# Minibinder designs against a DUF2203 family protein from Fictibacillus

Target sequence: MKVFTLEEANQLLPVISRELETLENIQYLFEKDYEEFQGMQLYLTEDDAEYWEEHFRVMEMQAEHCIHNILSFGVLFEDLEAAVIRFPAIFNGKEGFFRWTPDEPTVMSYLENSKETEECVSLIN

Starting binder sequence: MDNKEQLEGIKKALEYYKKIIEEKGYDDERAKEFIEMIEELIEELEEEEDDDDDDDEILELAGKIGVALWRLYLYLYANIR

Every structure and every effect on binding described here was computed, not measured.

1. A78F was predicted to diminish binding greatly. The binder's Ala78, on helix 3, had rested against target Phe77, and with phenylalanine in its place the binder could not be positioned reliably. The ring may have needed more room than the site offered. The starting sequence remained the working design.

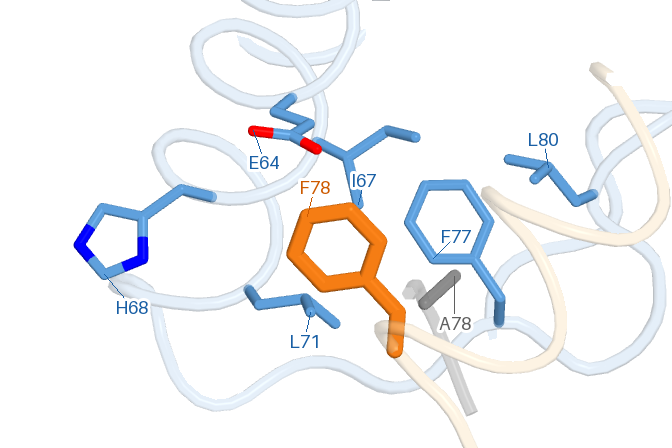
A78F near target Ile67, Phe77 and Leu80, with the old side chain in gray, the new one in orange and target residues in blue. These views use one predicted model apiece and draw its polar contacts as dashes; the text goes by what most predictions agree on, which may be fewer bonds.

2. G66V and Y77V together greatly improved predicted binding, and both were carried forward. On binder helix 3, Gly66 had only grazed target Phe30 and Tyr34, whereas Val66 packed against Tyr34. Val77 kept the tyrosine's contacts with target Glu64 and Ile67 and added His68. Binder Gln6 and Tyr17 gained hydrogen bonds to target Gln38 and Glu60, respectively. Filling the space beside Tyr34 plausibly helped, but neither swap was tested alone.

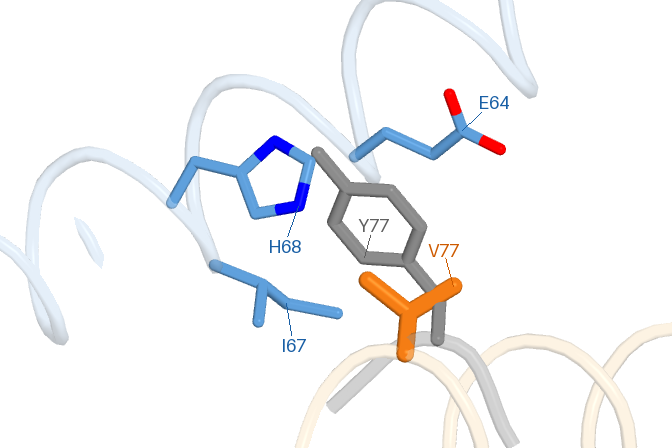
Y77V beside target Glu64, Ile67 and His68.

3. G63V was predicted to be strongly deleterious. Gly63 on binder helix 3 had lain close to target Tyr34 and Gln38, but the binder now docked differently, with Val63 against target His68. In this sequence, the original arrangement may not have accommodated a branched side chain.

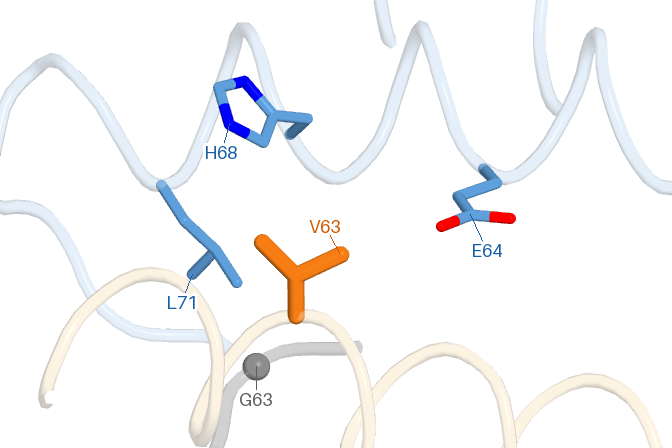
G63V near target Glu64, His68 and Leu71, with the old binder laid onto the new pose.

4. With G63V and N79F, predicted binding was sharply reduced. The binder again moved, bringing Val63 against target Glu64 and His68. Binder Asn79 had brushed target Phe77, while Phe79 found no lasting partner. The result resembled that of G63V alone, so it revealed little about N79F.

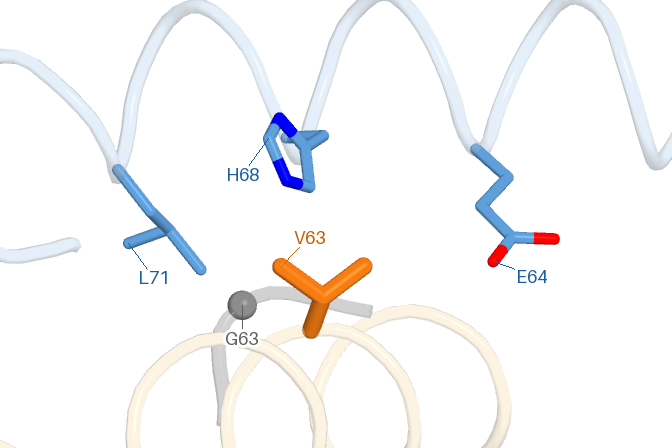
G63V and target Glu64, His68 and Leu71, with the old binder superimposed on the new pose.

5. L59I with A62P was predicted to diminish binding greatly. Binder residue 59 kept its backbone hydrogen bond to target Gln38 but stopped packing against it. Binder Gly63 gained a backbone hydrogen bond to Gln38, while Gln6 lost its bond to that residue and binder Lys24 lost a salt bridge to target Glu64. Proline lacks a backbone amide hydrogen and may have distorted helix 3, although its effect was not isolated.

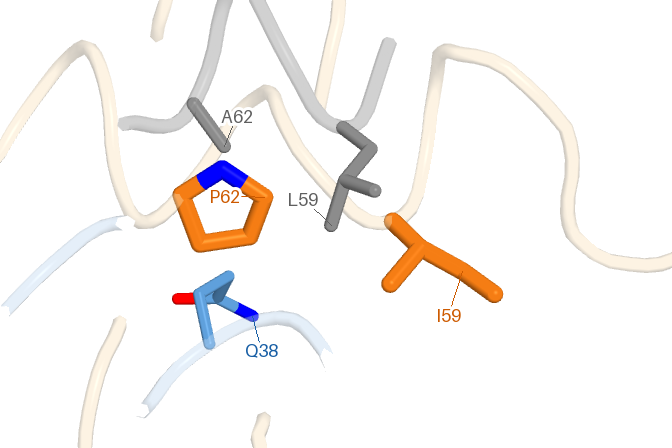
L59I and A62P beside target Gln38.

6. A31L greatly reduced predicted binding. Neither residue at this position on binder helix 2 made steady contact with the target, so the contacts did not explain the loss. Leucine might have crowded the binder's own fold.

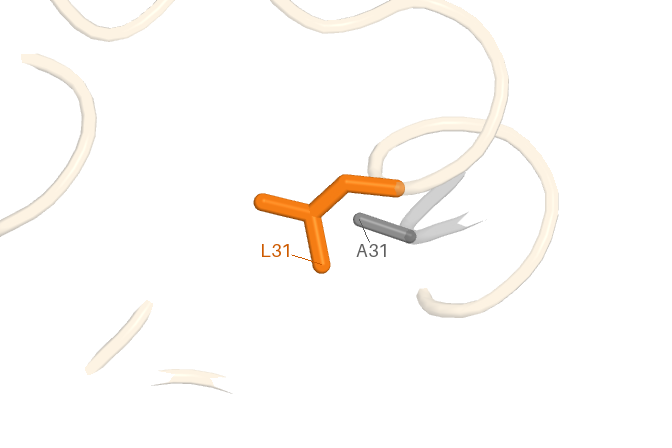
A31L, with no target residue close enough to be drawn.

7. The pair D2E and L59Q was predicted to be deleterious. Binder residue 2, in a loop, only skimmed target Leu42 before and after. Gln59 retained the backbone hydrogen bond to target Gln38 but, like Ile59, gave up the packing. Binder Tyr17 and Trp70 also lost contact with target Glu60, suggesting a looser fit.

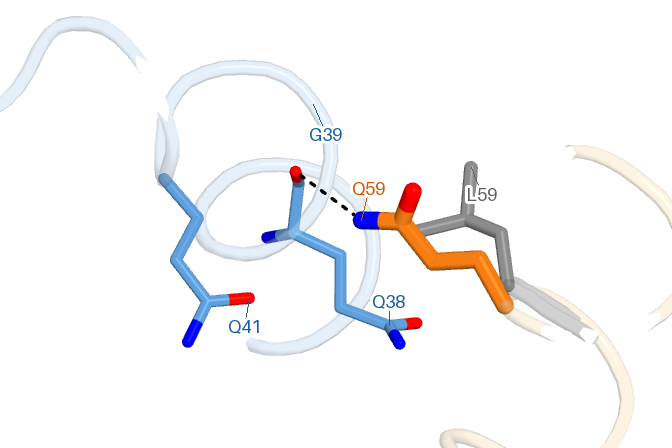
L59Q near target Gln38, Gly39 and Gln41.

8. Predicted binding fell steeply with W70L. Trp70, on binder helix 3, had spanned target Ile26, Gln27, Phe30 and Glu60, and the leucine design yielded no dependable docking arrangement. A smaller aliphatic side chain probably could not replace the broad aromatic face.

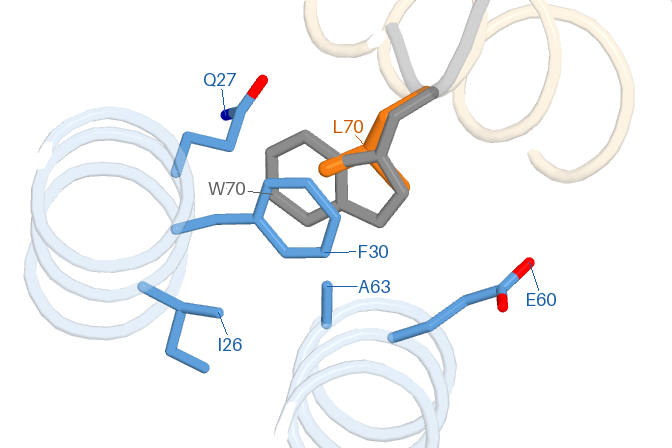
W70L among target Ile26, Gln27, Phe30, Glu60 and Ala63.

9. W70F was predicted to diminish binding, though less severely than W70L. Phe70 kept contact with target Gln27, Phe30 and Glu60, exchanging Ile26 for Ala63. Binder Gln6 switched its hydrogen bond from target Gln38 to Tyr34, and binder Tyr16 lost contact with target Glu60. New contacts, including a salt bridge from binder Arg30 to target Asp79, apparently did not compensate.

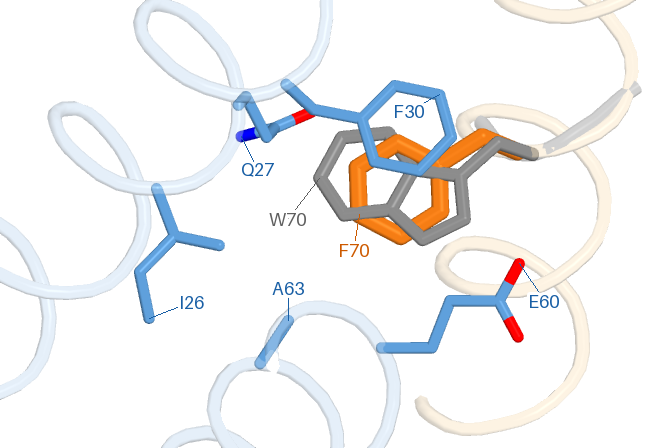
W70F among target Ile26, Gln27, Phe30, Glu60 and Ala63.

10. Combining E40D, G63V and W70F greatly reduced predicted binding. The binder sat differently, with Val63 on target His68 and Phe70 against target Leu23, Ala63, Ile67 and Leu80. Residue 40, on binder helix 2, had no steady target contact in either form. The displacement echoed the earlier designs containing G63V.

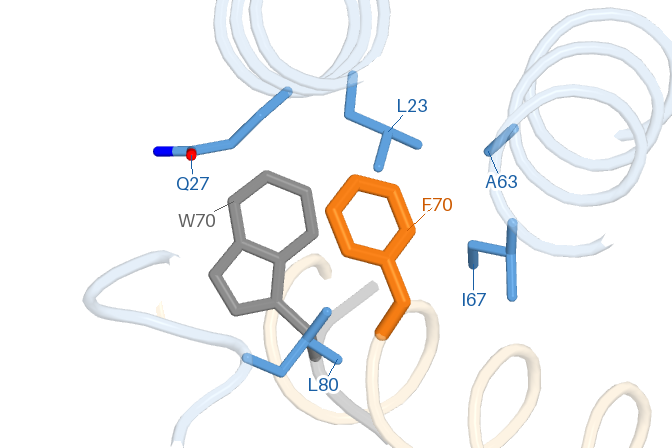
W70F near target Leu23, Ala63, Ile67 and Leu80, with the old binder laid onto the new pose.

11. Combining L59D, G63V and W70F was predicted to boost binding, and this became the working design. Asp59 packed against target Gln38 and hydrogen-bonded to it, Val63 settled against target Tyr34, Glu35 and Gln38, and Phe70 made the same contacts as in design 9. Binder Val66 also reached target Phe30, and binder Gln6 added a hydrogen bond to target Tyr34, although binder Tyr16 and Tyr17 lost their bonds to target Glu60. Comparison with design 10 suggested that Asp59 helped hold the binder where Val63 could fit, but that design also differed by carrying E40D.

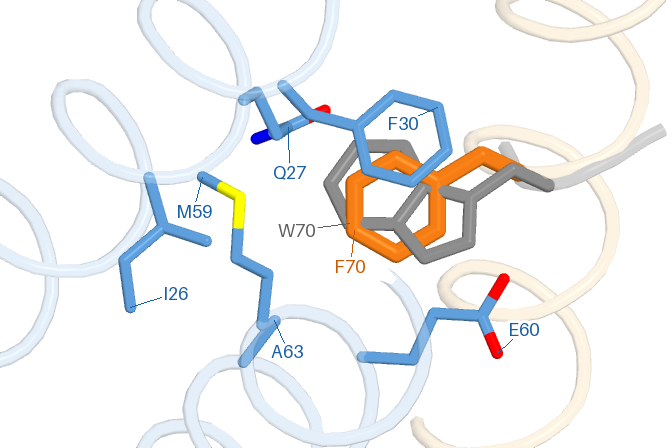
W70F surrounded by target Gln27, Phe30, Met59, Glu60 and Ala63.

12. F34W, F70W and A78L were jointly predicted to be strongly deleterious. The binder repositioned, and Leu78 met target Phe30, Glu31 and Tyr34 instead of Phe77. Trp70 lacked the contact with target Phe30 and reached Leu23, Ile67 and Leu80, while residue 34 on binder helix 2 lost its contact with target Glu81. All three swaps added bulk, and none could be blamed individually.

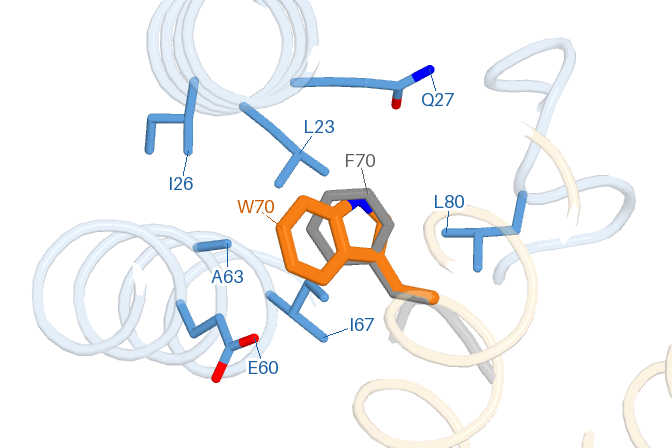
F70W near target Leu23, Gln27, Ile67 and Leu80, with the old binder superimposed on the new pose.

13. R71S left predicted binding essentially unchanged and was not kept. On binder helix 3, both arginine and serine made only glancing contact with target Gln27 and Glu81, consistent with a position that contributed little.

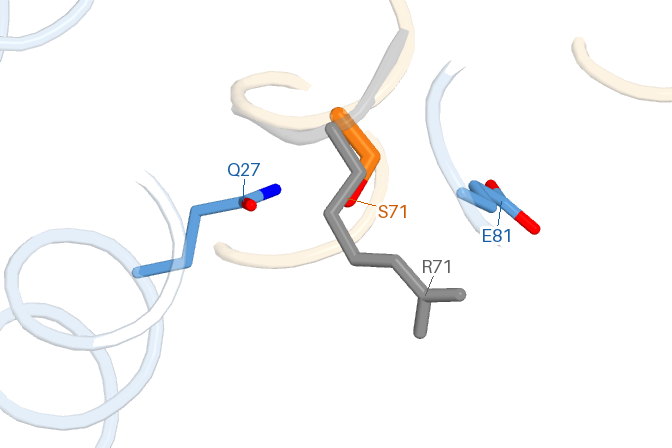
R71S beside target Gln27 and Glu81.

14. With A62S, V63W and V67R, predicted binding was greatly reduced. No reliable placement of the binder emerged. Binder Ala62 had scarcely reached target Gln38, but Val63 had fitted against target Tyr34, Glu35 and Gln38, and Val67 against Glu31. The much larger replacements for the valines may have forced the helices apart, despite arginine's potential attraction to the glutamates.

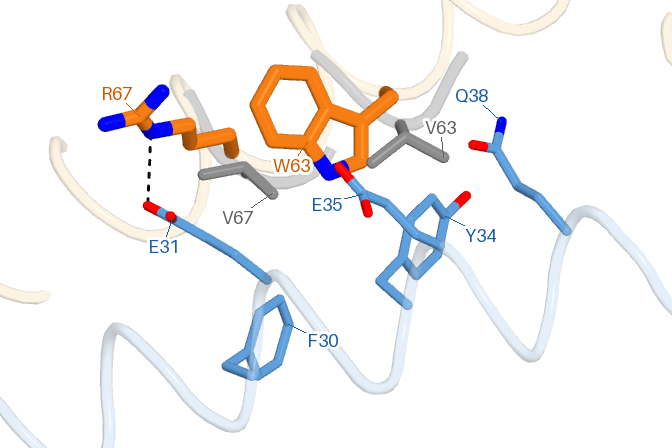
V63W and V67R facing target Phe30, Glu31, Tyr34, Glu35 and Gln38.

15. V66I was predicted to diminish binding. Isoleucine contacted target Phe30 and Tyr34 as valine had, but binder Gln6 lost its hydrogen bond to Tyr34. The extra carbon may have disturbed an already snug fit around that ring.

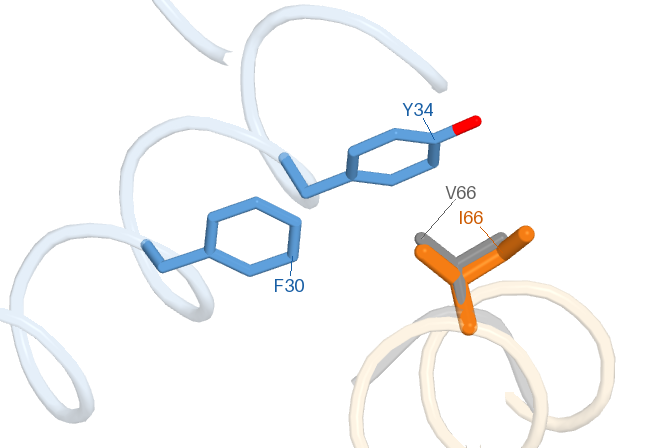
V66I against target Phe30 and Tyr34.

16. Y26F was predicted to be beneficial and joined the working design. The swap removed a hydroxyl group from a binder loop residue that had no steady target contact before or after. The contacts offered no explanation for the gain.

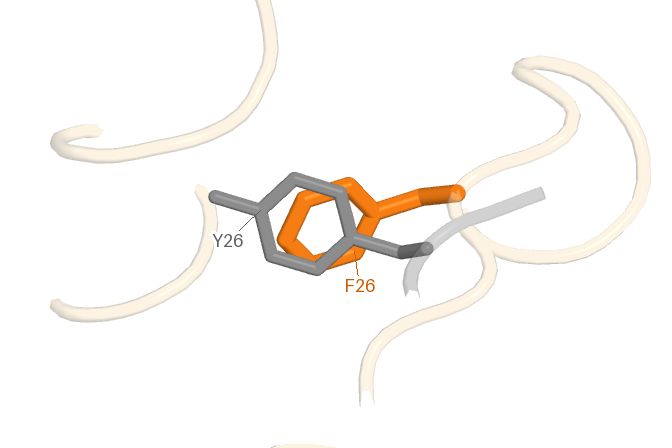
Y26F, with no target residue near enough to be shown.

17. L74R sharply reduced predicted binding. Leu74, on binder helix 3, had nestled against target Gln27, Ala63 and Ile67, and the arginine design could not be docked with confidence. A long, charged side chain was probably costly to bury in this largely nonpolar patch.

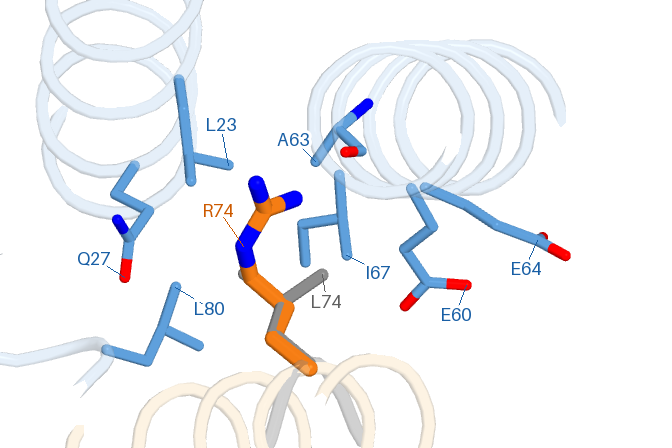
L74R near target Gln27, Ala63 and Ile67, with the variant laid onto the earlier design's pose.

The best overall was design 16, carrying Y26F, L59D, G63V, G66V, W70F and Y77V. Its predicted binding was greatly improved over the start, and its interface was modelled with confidence.

Final binder sequence: MDNKEQLEGIKKALEYYKKIIEEKGFDDERAKEFIEMIEELIEELEEEEDDDDDDDEIDELAVKIVVALFRLYLYLVANIR

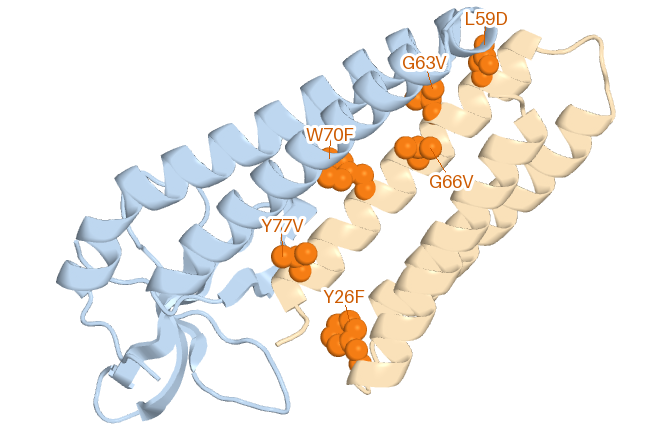
The whole final complex, with the target in pale blue, the binder in pale orange and side chains that differ from the start as orange spheres.

Against this target, the predictions favored an interface carried by a mostly nonpolar face of binder helix 3. At its center were an aromatic ring at position 70, against target Gln27, Phe30, Glu60 and Ala63, and leucine at 74, against target Gln27, Ala63 and Ile67. Compact side chains flanked them: valines at 63, 66 and 67 along the target helix from Phe30 to Gln38, valine at 77 against target Glu64 and Ile67, and alanine at 78 against target Phe77.

Polar contacts completed the modelled interface, joining binder Gln6 to target Tyr34 and Gln38, binder Asp59 to target Gln38, and binder Tyr73 to target Glu64. Binder Arg71 formed a salt bridge with target Glu81 in the final model, although replacing it earlier had been predicted to be neutral. Binder Val63 and Phe70 were favored only as a set with Asp59, since each alone reduced predicted binding.

The predictions disfavored leucine at binder position 70, arginine at 74, isoleucine at 66, phenylalanine at 78 and, away from the interface, leucine at 31. Proline at 62 and large side chains at 63 and 67 also appeared worth avoiding, though that evidence came only from combined swaps.